# Side-chain changes in a minibinder against a Hymenobacter DM13 domain-containing protein

Target, a DM13 domain-containing protein from Hymenobacter: MPQLLKYLPLLGLLAAGSTACSSHDDAADPQPAAVTDPATLTTLKTGSVVAQGGTSSKGTLLVARNAAGKELVRLNPDFMTEFHTGSVAIYLARSADQIRVQRAANPANVLKVGVITQNGLQDLVYEGSHAGFTHVVLYCEAAQYNFGAAELK

Starting design, a minibinder of 91 residues: QVIVKEREFEVDGIKYYIFSRAEVTGGIVNELIVINSNVDTNEVIVQMKIFDIPKEEAEKIVYEEIKKEIPGLKKEDIPKGAIVVEEEEEN

Computed backbone of the complex, before any changes:
Amino acid sequence: MPQLLKYLPLLGLLAAGSTACSSHDDAADPQPAAVTDPATLTTLKTGSVVAQGGTSSKGTLLVARNAAGKELVRLNPDFMTEFHTGSVAIYLARSADQIRVQRAANPANVLKVGVITQNGLQDLVYEGSHAGFTHVVLYCEAAQYNFGAAELK
Amino acid sequence: QVIVKEREFEVDGIKYYIFSRAEVTGGIVNELIVINSNVDTNEVIVQMKIFDIPKEEAEKIVYEEIKKEIPGLKKEDIPKGAIVVEEEEEN
């Protein structure tokens, strides 16, 4: 769907940014992977989603390692969030604070592990490690706002 | 100050969701993000990001932008307080 931008007096940044880049081709944000057979996962951390922003976000998730040694976040079948403002990014983060704030303070405070468009059972395989992160955070990029967070235990 | 509002409204039998996030300093909204979508399909109808507007202009600007995409919209269809950041009483 088109994004309708802007108040005219301050056109600048938006338009300029778009034209210069990059756009030769960008990989889309990471998409959910095929769900891995549970018998081959090693669970590393678990969490329960606490809603933020007045959303209906809830459910459980885990961080695991697959047989290939890669880490993933599994959203369990009870996982739910809202998609009224578009897709929702899933981040590992150093706190439950707003992703926009954490990322602006230091990009290393967050790691995007995937982007989802539906609820329920999904695996998000990512490069890197959950070490040093304490939360999984649900973040809508379009709204620039957290929809929920789960403390990893 | 950052203020987030979520509301629903209906025009001509179609239900819409409206989200706003306003960063306000004094009488200026430094950044306003508004996303209007169809509740049943999740289709985003209007997405806007506006910088540095007087607080009292926010509702009008948002109404005018949404009305371009929803011609039957009337000002009263957008719930009171959905866009404008006002000083809240406690609670």
């Amino acid at each position: 769907m088109p994004q309708l931008l802007k108040y005219l007096p301050l056109l600048g940044l938006l338009a300029a940014g778009s034209t210069a880049c990059s756009s030769h081709d960008d990989a889309a944000d990471p998409q959910p992977a095929a769900v891995t057979d549970p018998a081959t996962l090693t669970t590393l951390k678990t969490g329960s989603v606490v809603a933020q922003g007045g959303t209906s976000s809830k459910g459980t998730l885990l961080v695991a390692r697959n047989a290939a040694g890669k880490e993933l976040v599994r959203l369990n079948p009870d996982f739910m969030t809202e998609f009224h403002t578009g897709s929702v990014a899933i981040y590992l983060a150093r706190s439950a604070d707003q992703i926009r704030v954490q990322r602006a303070a230091n990009p290393a405070n967050v790691l995007k592990v995937g982007v989802i468009t539906q609820n329920g059972l999904q695996d998000l395989v990512y490069e890197g490690s959950h070490a040093g992160f304490t939360h999984v955070v649900l973040y809508c990029e379009a709204a620039q706002y957290n929809f929920g967070a789960a403390e990893l235990k | 100050q950052v203020i987030v509002k979520e509301r629903e409204f209906e025009v001509d039998g179609i239900k819409y969701y409206i989200f706003s996030r306003a960063e306000v300093t004094g009488g200026i909204v430094n950044e306003l993000i508004v996303i209007n979508s169809n509740v049943d399909t999740n289709e985003v109808i209007v997405q806007m990001k506006i910088f540095d507007i007087p607080k009292e202009e926010a509702e009008k600007i948002v109404y005018e932008e949404i009305k371009k995409e929803i011609p039957g919209l009337k000002k009263e269809d957008i719930p009171k307080g959905a866009i404008v950041v006002e000083e809240e009483e406690e609670n």

The site centers on two target loops, E82 to T85 and A142 to A143, together with strand residues Q144 and Y145 and the helical R100. The binder meets it mainly with side chains from its first three strands. Every structure here, like every gain or loss, is an estimate from computation and not a measurement.

Each variant is built on the best design so far, called the template, and compared with it. The changed residues always belong to the binder.

## V39->L and E87->D

Problem: What happens when loop residues V39 and E87 become leucine and aspartate?

Solution: The pair is predicted to be strongly deleterious. V39 only grazes target H84, and E87 has no lasting contact with the target, yet the variant finds no reliable binding position. These sparse contacts do not explain the loss, and the starting design remains the template.

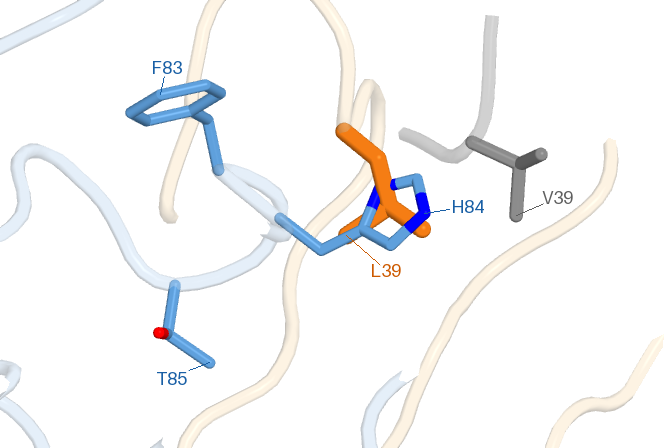
V39->L is overlaid on the template near target F83, H84 and T85, with the old side chain gray, the new one orange and target residues blue. Dashes in these pictures mark polar contacts in a single prediction; the description keeps to bonds found in a majority of the models.

## I33->L and I35->T

Problem: How does the third strand respond to I33->L with I35->T?

Solution: The predicted effect is severely deleterious, and neither change is kept. I33 rests on target A143 and Q144, while I35 covers target T85, A142 and A143. Leucine branches at a different carbon, and threonine is smaller and more polar. Either could spoil the close fit against the alanines, which may be why no convincing complex forms.

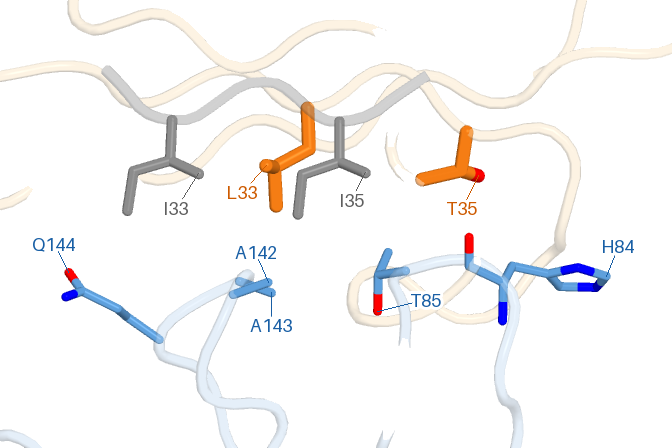
I33->L and I35->T are shown by target T85, A142, A143 and Q144.

## I33->A and F51->L

Problem: What follows from the smaller side chains of I33->A and F51->L?

Solution: Together they are predicted to be highly deleterious, so the template stands. Alanine lacks most of the surface that I33 lays against target A143 and Q144, whereas F51, on the fourth strand, only skims target L10. Lost packing at position 33 is a plausible reason for the uncertain placement, though F51->L may contribute.

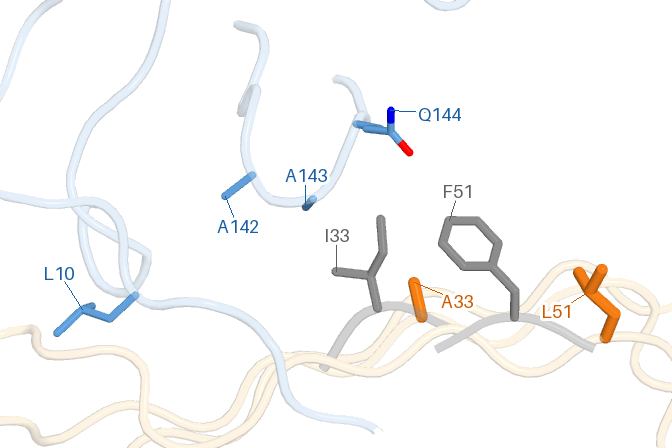
I33->A and F51->L appear with target L10, A143 and Q144.

## F19->E and K49->R

Problem: What is the effect of F19->E combined with K49->R?

Solution: This variant is predicted to be strongly deleterious and is set aside. F19, on the second strand, lies against target T85 and A143, and K49, on the fourth, just reaches target Q144. Arginine preserves the lysine's charge, but glutamate puts a charge where a nonpolar ring was. Burying that charge is costly and could account for the lack of a settled binding mode.

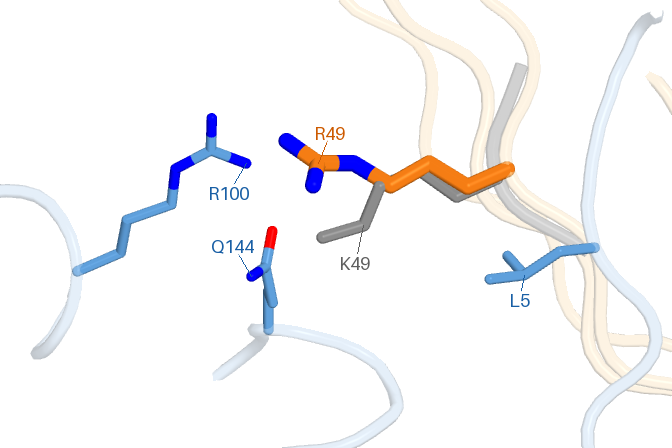
K49->R is overlaid on the template beside target L5, R100 and Q144.

## E6->M and A58->V

Problem: How does the design fare with E6->M in the first strand and A58->V in the first helix?

Solution: The pair is predicted to be strongly beneficial. E6 sits near target E82, where the two negative charges should repel. The uncharged M6 instead brushes target G53, G54 and T55. The binder shifts, and its E23 gains a salt bridge with target R100.

Position 58 has no persistent target contact before or after. Relief of the repulsion and the new salt bridge are likely explanations, but an indirect effect of V58 cannot be excluded. Both changes enter the template.

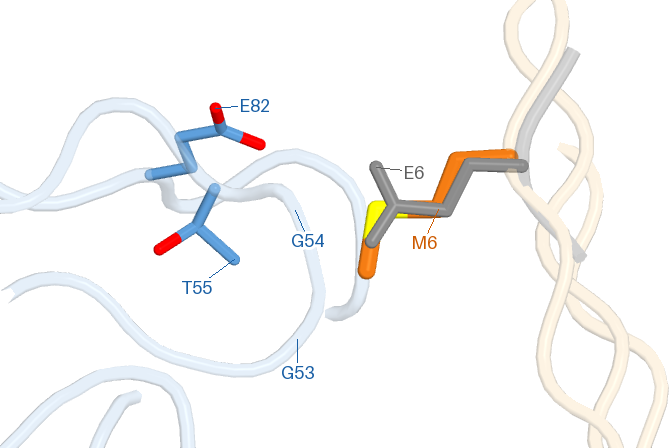
E6->M is shown with target G53, G54, T55 and E82.

## V4->A and I35->N

Problem: What do V4->A and I35->N do to the new template?

Solution: They are predicted to be severely deleterious and are dropped. V4, on the first strand, leans on target Y145, and alanine offers that ring less surface. Asparagine brings a polar amide to the spot where I35 meets target T85, A142 and A143. Both changes give up nonpolar surface, a possible reason that the variant cannot be placed reliably.

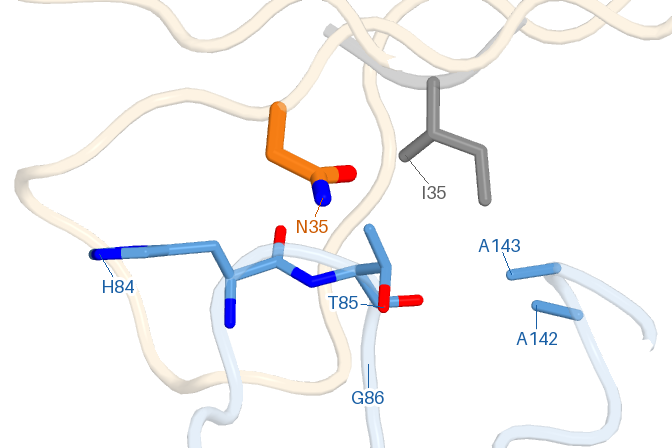
I35->N is overlaid on the template near target T85, A142 and A143.

## F19->W and E31->D

Problem: What comes of pairing F19->W with E31->D?

Solution: The result is predicted to be highly deleterious, and the template is unchanged. F19 now packs against target T85, A143 and Y145. The larger W19 keeps T85 and A143 but loses Y145, and the binder sits in a different position.

On the third strand, E31 forms a salt bridge with target R100, whereas the shorter D31 makes only glancing contact. Keeping an aromatic ring and a negative charge is apparently not enough, which suggests that size and reach matter at one or both positions.

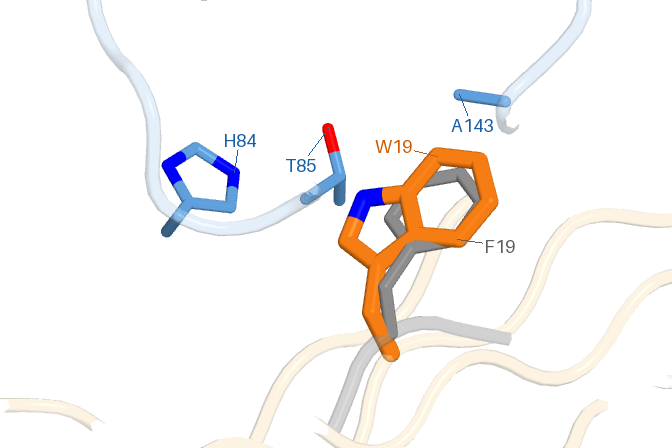
F19->W is shown in the variant's pose with target H84, T85 and A143.

## R21->A and E23->D

Problem: How do R21->A and E23->D affect the second strand?

Solution: A large deleterious effect is predicted, so neither is adopted. R21 is close to the like charge of target R100, but it also hydrogen-bonds to the backbone of target Q144. An alanine side chain removes both the repulsion and the bond. Aspartate may meanwhile be too short to keep the E23 salt bridge to R100. Those losses could explain why no dependable complex emerges.

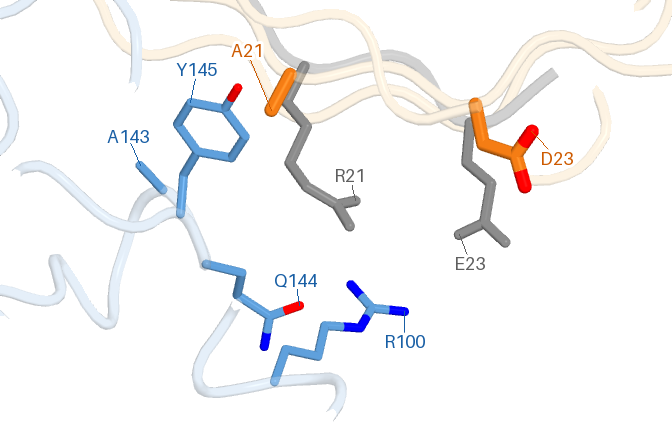
R21->A and E23->D are overlaid on the template by target R100, Q144 and Y145.

## I33->Q and N42->R

Problem: What results from I33->Q together with N42->R?

Solution: This combination is predicted to be strongly deleterious and is discarded. Glutamine makes the contact of I33 with target A143 and Q144 more polar. Binder loop residue N42 nestles against target F83 and H84 and hydrogen-bonds to the histidine, a geometry that a long arginine would struggle to copy. Either change might leave the binder without a clear position.

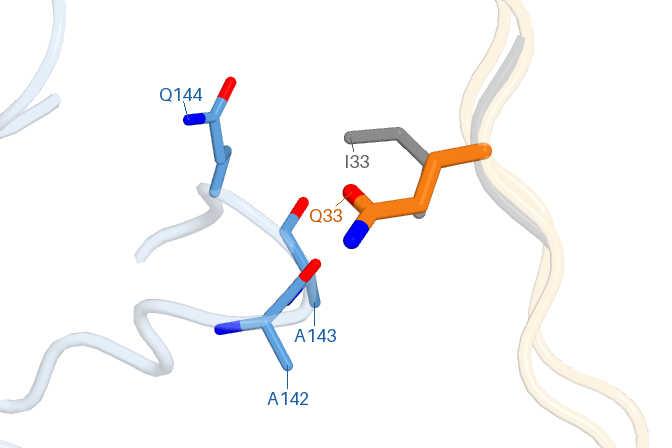
I33->Q is shown near target A142, A143 and Q144.

## F19->K and E31->F

Problem: What if F19->K and E31->F are made together?

Solution: The prediction is severely deleterious, and the template stays. Lysine replaces the ring over target T85, A143 and Y145 with a flexible, charged chain, and phenylalanine cannot form the salt bridge of E31 with target R100. The binder has no well-defined placement, perhaps because each side chain now faces the chemistry that suits the other.

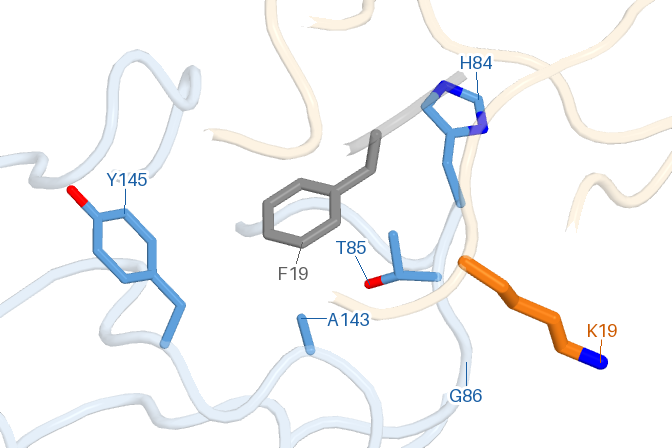
F19->K is overlaid on the template beside target T85, A143 and Y145.

## I33->K and S37->A

Problem: How does the template take I33->K with S37->A?

Solution: The pair is predicted to be highly deleterious and is not retained. Lysine brings a charge to the packing against target A143 and Q144. Alanine removes the hydroxyl of S37, a third-strand residue that hydrogen-bonds to the backbone of target H84. No reliable complex forms. Every replacement of I33 has fared badly, which hints at a need for its shape, although each came with a second change.

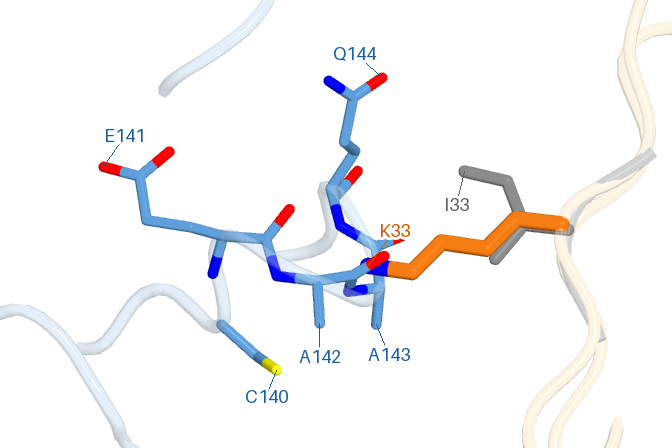
I33->K appears with target A142, A143 and Q144.

## F19->A and V44->T

Problem: What is the outcome of F19->A with V44->T?

Solution: Their joint effect is predicted to be strongly deleterious, leaving the template as it is. Removing the F19 ring probably opens a gap over target T85, A143 and Y145. V44, in a binder loop, lightly contacts target H84, T85 and G86, and threonine is similar in size. The missing ring seems the likelier cause of the unresolved placement, but it is not tested alone.

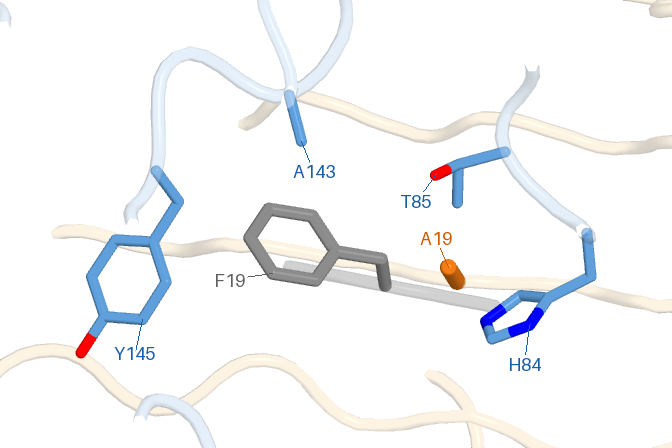
F19->A is shown with target H84, T85, A143 and Y145.

## V39->F and Q47->T

Problem: What do V39->F and Q47->T bring to the design?

Solution: They are predicted to be severely deleterious, and both are left behind. V39 skims target H84, and Q47, on the fourth strand, skims target A142. The variant has no trustworthy binding position. A rigid ring might crowd the histidine, but such light contacts give no firm explanation.

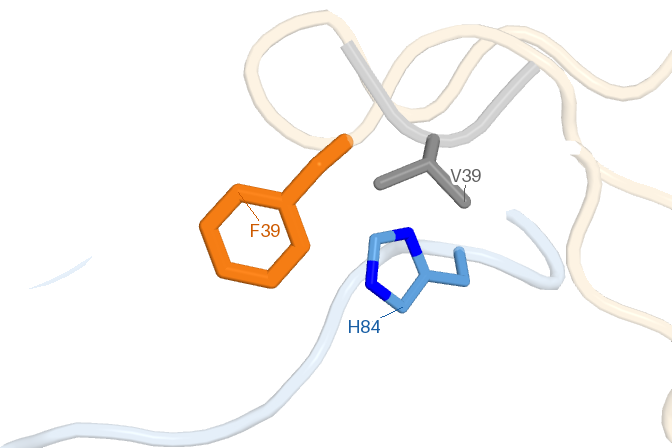
V39->F is overlaid on the template next to target H84.

## M6->Q and E31->H

Problem: How does M6->Q perform alongside E31->H?

Solution: The variant is predicted to be highly deleterious and goes no further. Glutamine, like methionine, is uncharged, and M6 has only a light hold on target G53, G54 and T55. Histidine, however, removes the negative charge that E31 offers target R100. The lost salt bridge may be why the binder fails to settle, though a polar residue at position 6 could also matter.

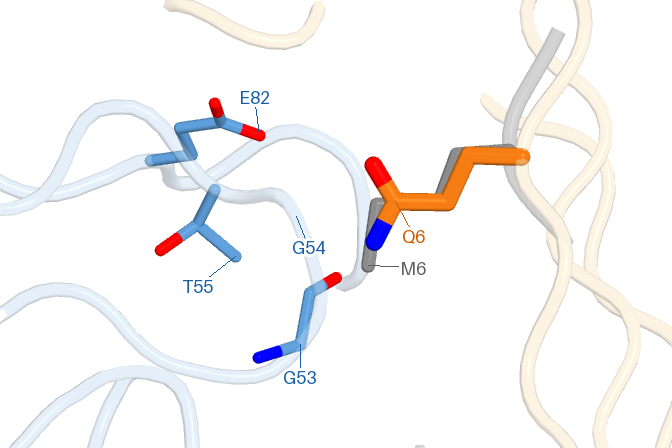
M6->Q is shown near target G53, G54, T55 and E82.

## E31->L and I35->Q

Problem: What happens to the third strand with E31->L and I35->Q?

Solution: A strongly deleterious effect is predicted, and the template is kept. Leucine cannot pair with the charge of target R100, and glutamine puts a longer, polar side chain against target T85, A142 and A143. The absence of a credible complex fits the idea that position 31 needs an acid and position 35 a compact hydrophobic residue.

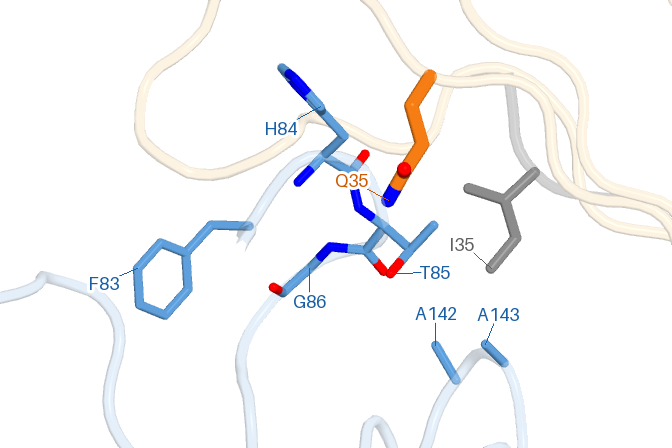
I35->Q is overlaid on the template by target T85, A142 and A143.

## R21->S and I35->H

Problem: What is the consequence of R21->S plus I35->H?

Solution: These changes are predicted to be severely deleterious and are not carried forward. Serine is probably too short to reach the backbone of target Q144 as R21 does. Histidine sets a flat, polar ring where I35 fits against target T85, A142 and A143. As with the other replacements at these positions, the binder's placement becomes uncertain.

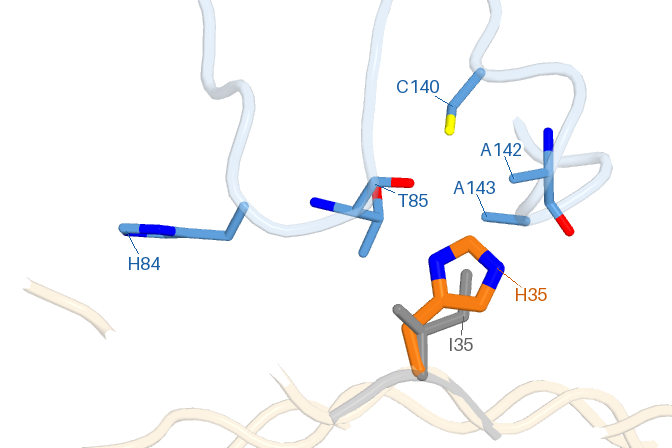
I35->H appears with target H84, T85, A142 and A143.

## V39->L and K49->R

Problem: What happens when V39->L and K49->R are combined?

Solution: The pair is predicted to be beneficial, and both changes join the template. Where V39 only grazes target H84, the longer L39 packs against it, and the binder shifts. K49 lightly contacts target Q144, whereas R49 lies near the like charge of target R100. The added packing is the more evident advantage, but neither change is isolated.

Each appeared earlier in a strongly deleterious variant, with a different partner and on the starting design. A pair's poor result therefore need not rule out both of its members.

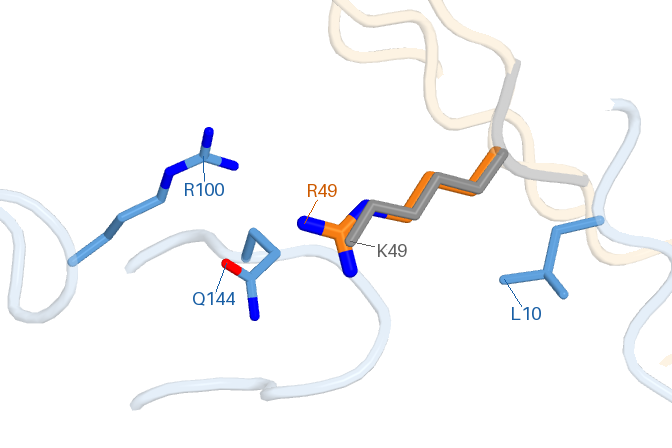
K49->R is shown in the variant's pose with target L10, R100 and Q144.

## The final design

The best design overall carries E6->M, V39->L, K49->R and A58->V. It is predicted to be far better than the starting design, and its interface is modelled with confidence.

Final sequence: QVIVKMREFEVDGIKYYIFSRAEVTGGIVNELIVINSNLDTNEVIVQMRIFDIPKEEVEKIVYEEIKKEIPGLKKEDIPKGAIVVEEEEEN

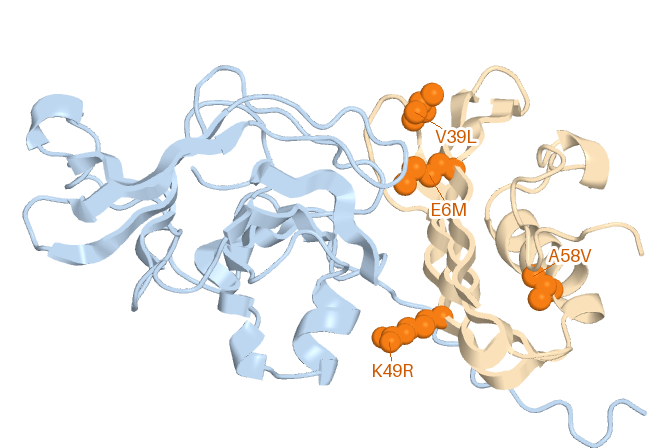
The whole final complex shows the target in pale blue and the binder in pale orange, with side chains that differ from the start as orange spheres.

## What this target wants from a binder

Because all changes come in pairs, preferences at single positions are inferences. The predictions favor a closely fitted hydrophobic center, with binder F19, I33 and I35 covering target T85 and A142 to Y145, and binder V4 resting on Y145. Around target H84, they favor packing from binder Y17 and L39 and hydrogen bonds from the small, polar S37 and N42.

Target R100 appears best served by glutamates at binder positions 23 and 31, which have both the charge and the reach for salt bridges. Binder R21 and R49 are tolerated nearby despite their like charge, and R21 supplies a hydrogen bond to the backbone of target Q144.

The predictions argue against polar, charged or reshaped side chains at binder positions 19, 33 and 35, against shortening or neutralizing the glutamates that face target R100, and against a negative charge at binder position 6, beside target E82.